Student: The target is interleukin 17-like protein from Cyprinus carpio: MLLISGLSSADYKCSTCNCTAAEFQSVAINLGIPILNKGISKTSLSPWTYDCAVDIDRIPMFICNAVCDKSCIKLVHAKPAGIKVRINTFRRYPCSNGSYRLSKEDYNLIVGCTCII

The starting minibinder is: MYEVVLSYEEAQLFFIKLSIEYDKFKNFPIKIYKRGNKVVVKVKDEEGYKKLQEQYKKVLKEL

Predicted complex (target, then binder):
Amino acid sequence: MLLISGLSSADYKCSTCNCTAAEFQSVAINLGIPILNKGISKTSLSPWTYDCAVDIDRIPMFICNAVCDKSCIKLVHAKPAGIKVRINTFRRYPCSNGSYRLSKEDYNLIVGCTCII
Amino acid sequence: MYEVVLSYEEAQLFFIKLSIEYDKFKNFPIKIYKRGNKVVVKVKDEEGYKKLQEQYKKVLKEL
Repeated sequence: MLLISGLSSADYKCSTCNCTAAEFQSVAINLGIPILNKGISKTSLSPWTYDCAVDIDRIPMFICNAVCDKSCIKLVHAKPAGIKVRINTFRRYPCSNGSYRLSKEDYNLIVGCTCII
Repeated sequence: MYEVVLSYEEAQLFFIKLSIEYDKFKNFPIKIYKRGNKVVVKVKDEEGYKKLQEQYKKVLKEL
């Protein structure tokens, strides 16, 4: 369904090569990225570690995904499963005028793990 | 060569702030890599290092 054309992916700041520094800063401030929960990662019945990556051309530059341990603690018949949250990320592209534009990208972030049957 | 060493929690906030202030940091080369369970930010330029240290101090106050 394409009925909301005014609310396309181009509705974010800096989608074109006329981005100001203030607009760029606004995108970074409003990301809403979930904070790491290392307090629970080792005490969960489905423990996890973090696999982190850095990409200087992405906002956010640093993303960590939970990687589940092989098995659940004390739950013989349960299996670990990642908890996924969809977030917005942005990729920075240079423009011929020396400025930058941003391309919005969906990202499936694994924030932790749980035991499922 | 100068280093700022970050835990993953520190790195998450550090790089959000770095993205917000990208124009302040784009002009000196930095290298970023993982070392064990830490993130290392390397820079050769002393002015760049001072700016990264200021950023790190702000991160510590917020955690």

Tutor: All the structures and binding effects here come from computation, not measurement.

Student: What does Q12N do in the binder's first helix?

Tutor: It scores far below the start. Q12 hydrogen-bonds to the backbone of target P34 and L36, and with asparagine no reliable pose emerges. The shorter amide may be unable to reach that loop in this setting.

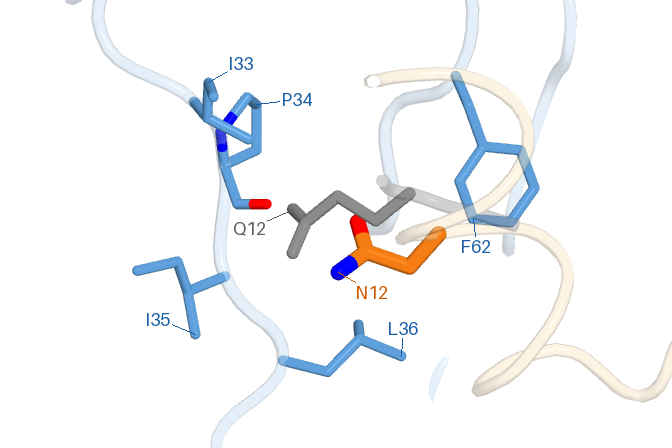
Q12N near target P34 and L36, with the old side chain gray, the new one orange and target residues blue. Throughout, dashed lines are the polar contacts of just the one model drawn; some don't hold up in repeat predictions, and the text doesn't count them.

Student: And D23E, farther along that helix?

Tutor: It ranks about level with the start, which remains the current lead. D23 only grazes target A21, and the longer glutamate only grazes target Y100, so neither acid contributes much contact here.

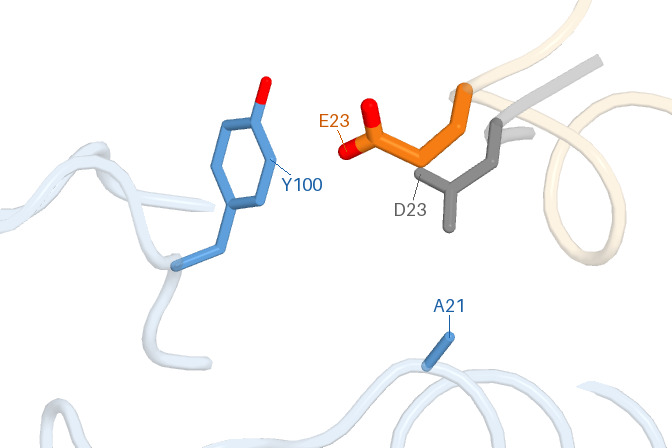
D23E with target A21 and Y100.

Student: What about Y8W+S19G?

Tutor: The pair ranks far lower, with no dependable pose. In the first helix, Y8 rests against target Y50, C52, F62 and C64, while S19 brushes a patch including A28, I59 and M61. Tryptophan might crowd its site, or glycine might loosen the helix; this design cannot tell us which.

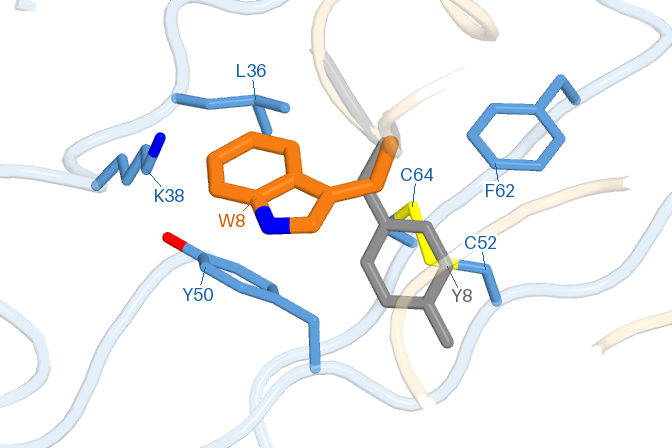
Y8W beside target Y50, C52, F62 and C64.

Student: How does Q12V+F15V fare?

Tutor: It scores far below the current lead, and its placement is uncertain. Valine has no amide for Q12's hydrogen bonds and no ring to lay against target M61 and F62, as helix neighbor F15 does. Either loss could matter.

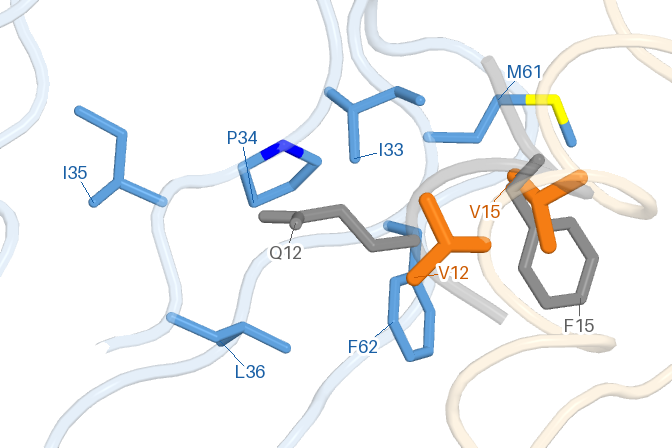
Q12V+F15V with target P34, L36, M61 and F62.

Student: What happens with Y8F+K57E?

Tutor: That design ranks lower. F8 keeps target Y50, C52 and F62 but loses C64, and binder K34 loses its hydrogen bond to the target C52 backbone. Position 57, in the second helix, makes no lasting target contact with either charge. The changes around position 8 may be responsible, but the replacements aren't separated.

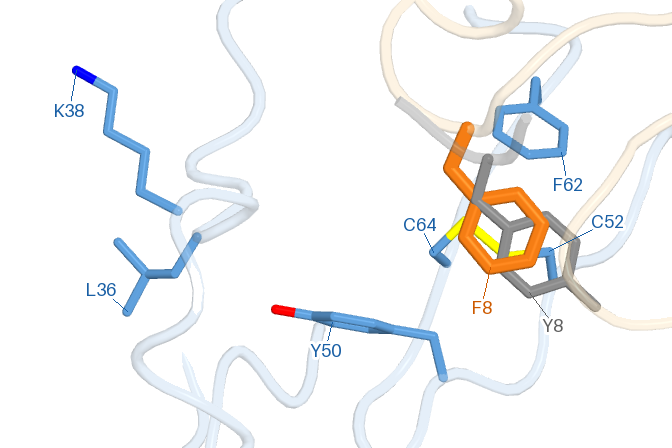
Y8F among target Y50, C52, F62 and C64.

Student: And Y8D?

Tutor: It scores below the current lead. Aspartate forms a salt bridge with target K38 and still meets F62, but gives up Y50, C52 and C64. Binder K34 also loses its backbone hydrogen bond, and binder Y22 leaves target F24. The charge pair apparently cannot make up for a ring covering this largely nonpolar patch.

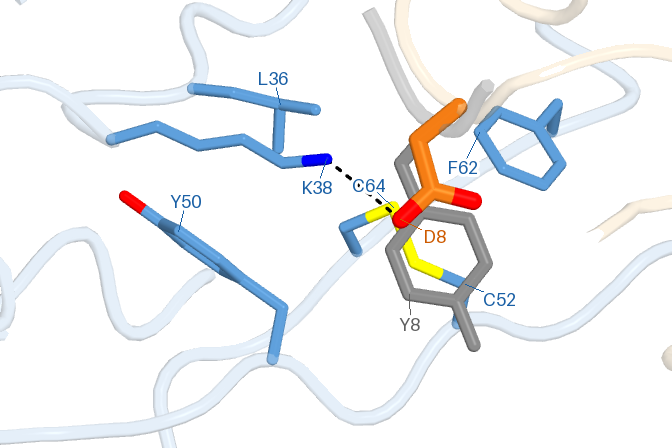
Y8D with target K38, Y50, C52 and F62.

Student: What does F15L do?

Tutor: It ranks far lower, and no trustworthy pose is found. Leucine is still hydrophobic, so target M61 and F62 seem to need the size or flat face of phenylalanine.

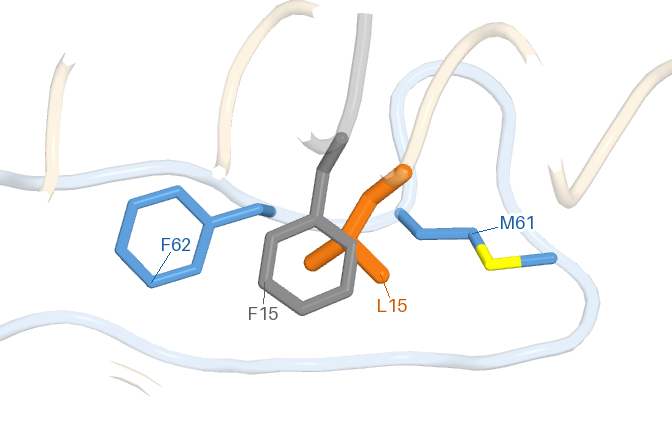
F15L next to target M61 and F62.

Student: How about I20Y, also in the first helix?

Tutor: The design scores below the current lead. I20 nestles against Q25, A28 and I29 on a target helix. Y20 keeps A28 and I29 but trades the packing against Q25 for a hydrogen bond from its own backbone. The compact isoleucine probably fits this surface better.

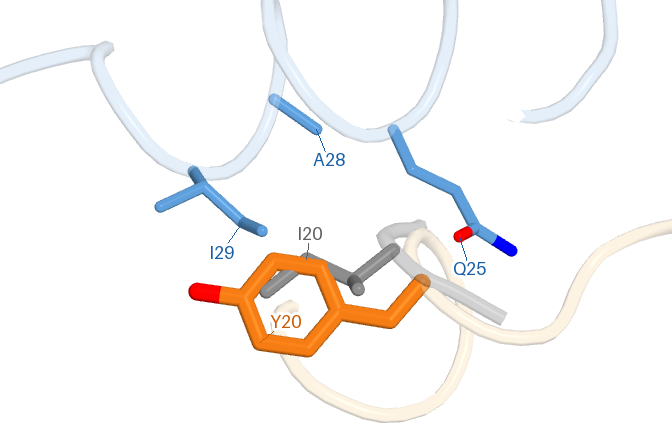
I20Y against target Q25, A28 and I29.

Student: And S19M next door?

Tutor: It ranks lower, with no convincing placement. Serine sits lightly against target F24, A28, R58, I59 and M61, so there may be too little room for methionine.

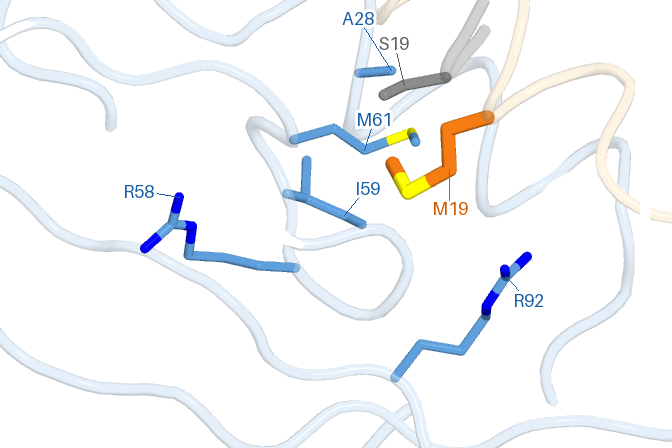
S19M near target A28, R58, I59 and M61.

Student: What comes of I16H, a turn earlier in the helix?

Tutor: It scores far above the start and becomes the current lead. I16 merely skims target A28, whereas H16 lies against G32 and I33 in a target loop. Binder Q12 gains contact with target I33 and F62, and binder F15 with target V54, although binder K34 stops packing against target C52. Glycine leaves backbone exposed for a flat ring to cover, which may help seat the whole helix.

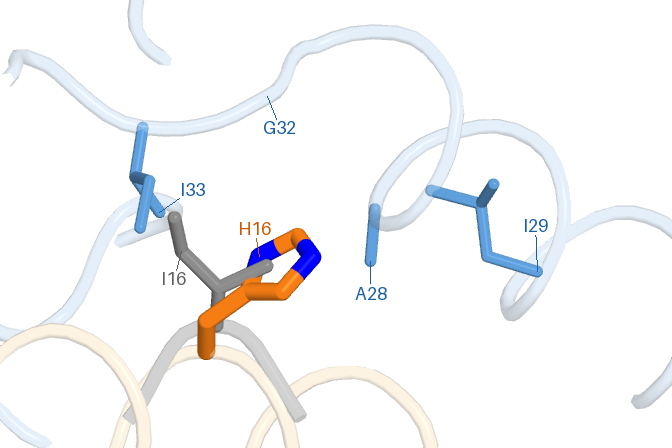
I16H with target A28, I29, G32 and I33.

Student: With H16 in place, what does Q12N+D23E do?

Tutor: The pair ranks higher and is carried forward as the current lead. N12 keeps the hydrogen bond to the target P34 backbone and the contact with F62, exchanging I33 for L36. E23 now settles against target A21 and hydrogen-bonds to Y100, both of which D23 hardly reaches.

On the starting design, Q12N alone scores far below and D23E makes no difference. Perhaps H16 steadies the helix enough for the shorter amide to work, but neither replacement is tried alone alongside H16, so neither gets the credit.

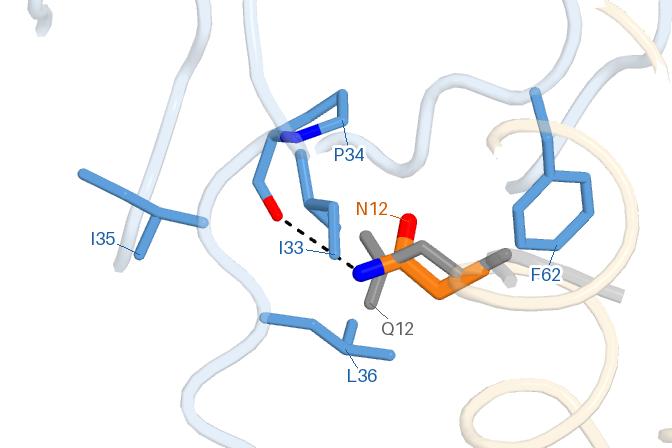
Q12N with target I33, P34, L36 and F62.

Student: What about Y8F+R35K?

Tutor: It scores about even with the current lead, which stays. F8 meets the same target Y50, C52 and F62 as Y8, and binder K34 regains its packing against C52. Position 35, on the binder's second strand, has no persistent target contact either way. The tyrosine hydroxyl looks dispensable here.

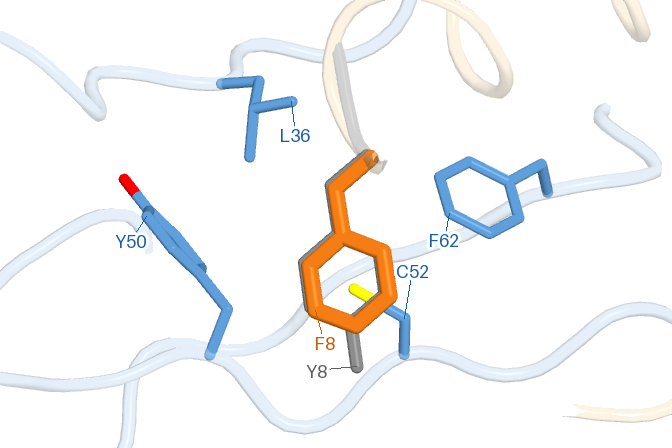
Y8F beside target Y50, C52 and F62.

Student: And Y8F+K57E on this background?

Tutor: The ranking is essentially unchanged, so it isn't kept. Both rings cover target Y50, C52 and F62, and position 57 stays out of contact. This lead has no C64 contact at position 8 to lose, which might explain why the pair costs less than it does on the start.

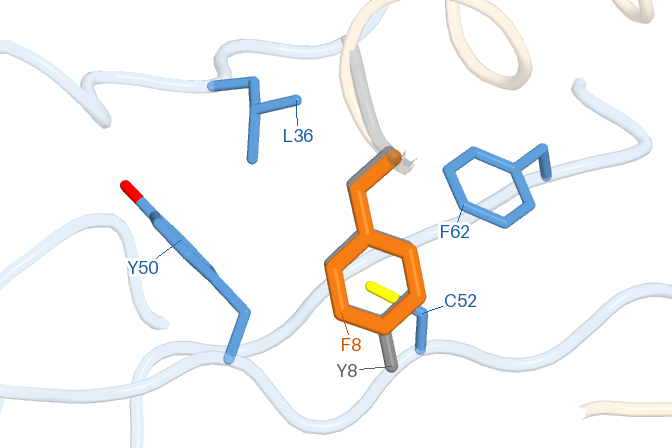
Y8F with target L36, Y50, C52 and F62.

Student: How does N12E+I32P turn out?

Tutor: Lower than the current lead is where it ranks. E12 hydrogen-bonds to the backbone of target I35 and L36 instead of P34, and binder P32 adds target I56 to the V54 contact. Binder H16 exchanges target I33 for I29, and binder S19 gains target M61. However, binder E23 and K34 lose their hydrogen bonds to target Y100 and C52. Proline may distort the second strand, or glutamate may shift the helix.

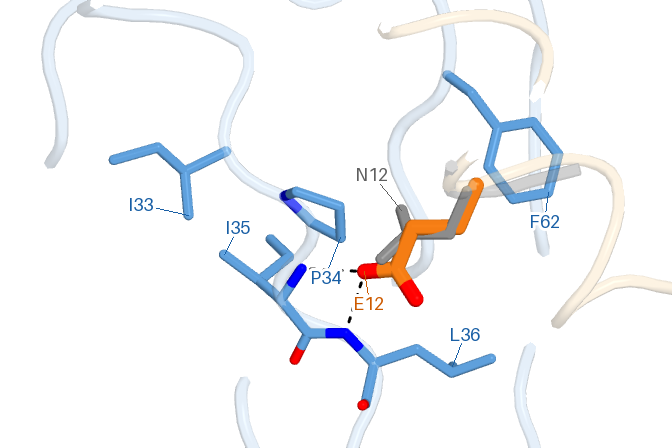
N12E near target P34, I35, L36 and F62.

Student: What does N27K do, in the loop after the first helix?

Tutor: It scores on a par with the current lead and isn't adopted. Neither side chain holds a target contact, so the added charge has no evident partner.

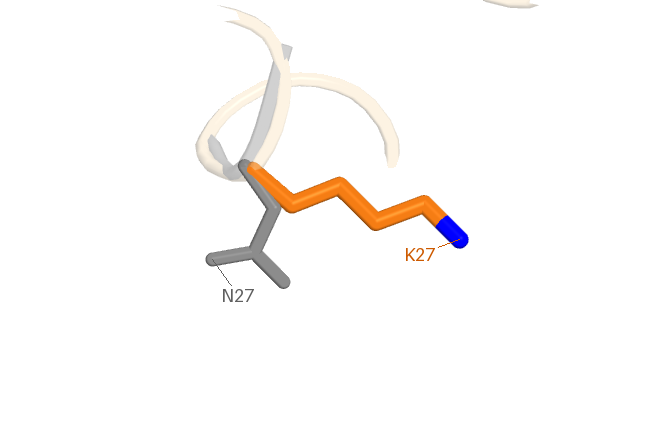
N27K, with no target residue close enough to draw.

Student: And F28Y in the same loop?

Tutor: The rank hardly moves, and the lead stays. Neither ring engages the target, so the hydroxyl adds nothing to the interface.

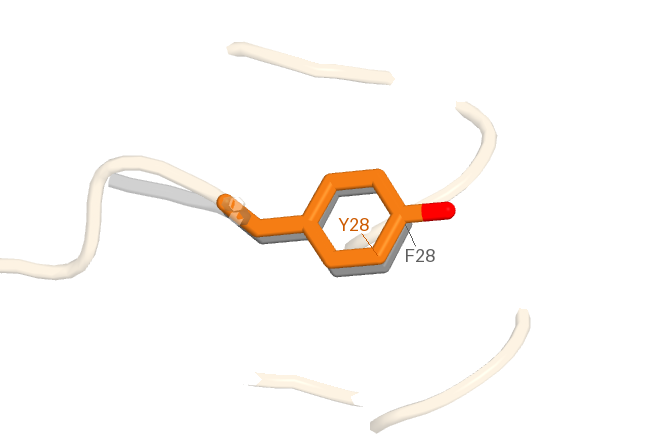
F28Y, with no target residue near enough to show.

Student: What about K17Y?

Tutor: That design roughly ties with the current lead and is set aside. Although it sits beside H16 in the helix, neither lysine nor tyrosine makes sustained contact with the target.

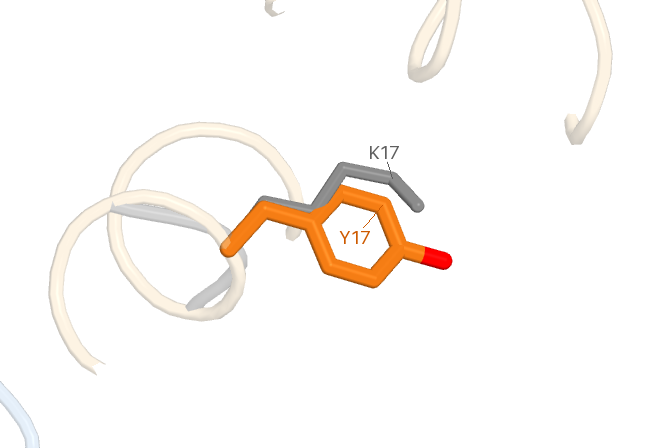
K17Y, with no target residue within drawing range.

Student: And K26Y, back in the loop?

Tutor: It scores far below the current lead. K26 hydrogen-bonds to target Y100, while Y26 finds no stable contact. Binder Y22 also loses Y100, and a new contact between binder S19 and target M61 doesn't compensate. The flexible lysine probably helps secure this end of the interface.

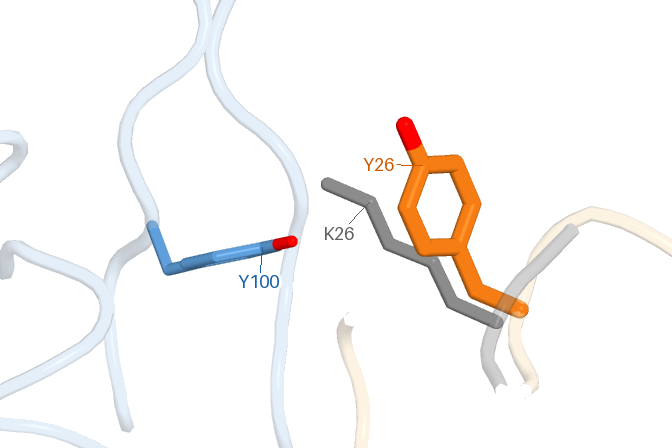
K26Y near target Y100.

Student: Which design is best overall?

Tutor: The one with Q12N+I16H+D23E, which ranks far higher than the start and has a confidently predicted interface: MYEVVLSYEEANLFFHKLSIEYEKFKNFPIKIYKRGNKVVVKVKDEEGYKKLQEQYKKVLKEL

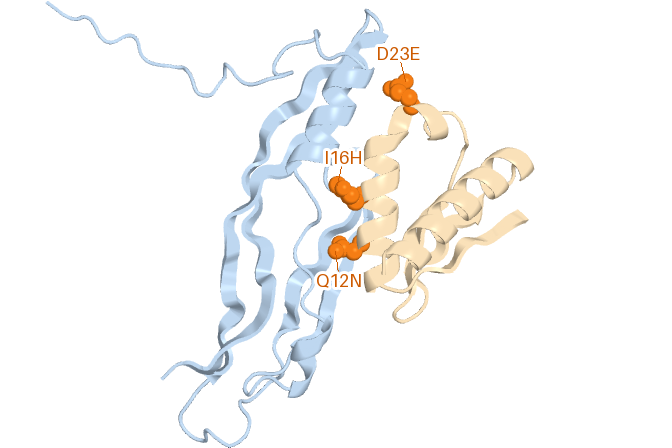
The final complex, with the target pale blue, the binder pale orange and side chains that differ from the start as orange spheres.

Student: So what does this target want from a binder?

Tutor: The predictions favor a helix that lays rings on its nonpolar surface: tyrosine, or in the improved background phenylalanine, at binder position 8 for target Y50, C52 and F62; phenylalanine at 15 for V54, M61 and F62; and histidine at 16 for G32 and I33, the clearest single gain. They also favor a small serine at 19 and isoleucine at 20 against the target helix.

Polar contacts complete the fit. An amide at binder position 12 reaches the target P34 backbone, with asparagine favored only in the company of H16 and E23. Binder Y22, E23 and K26 gather around target Y100. Binder K34 pairs with target D51 and hydrogen-bonds to the C52 backbone, though it is never itself replaced.

The predictions discourage aspartate at binder position 8, leucine at 15, bulk at 19 or 20, and tyrosine at 26, while the replacements tried at 17, 27 and 28 matter little. Because a replacement can fare differently once its neighbors change, each is best judged in the design that will carry it.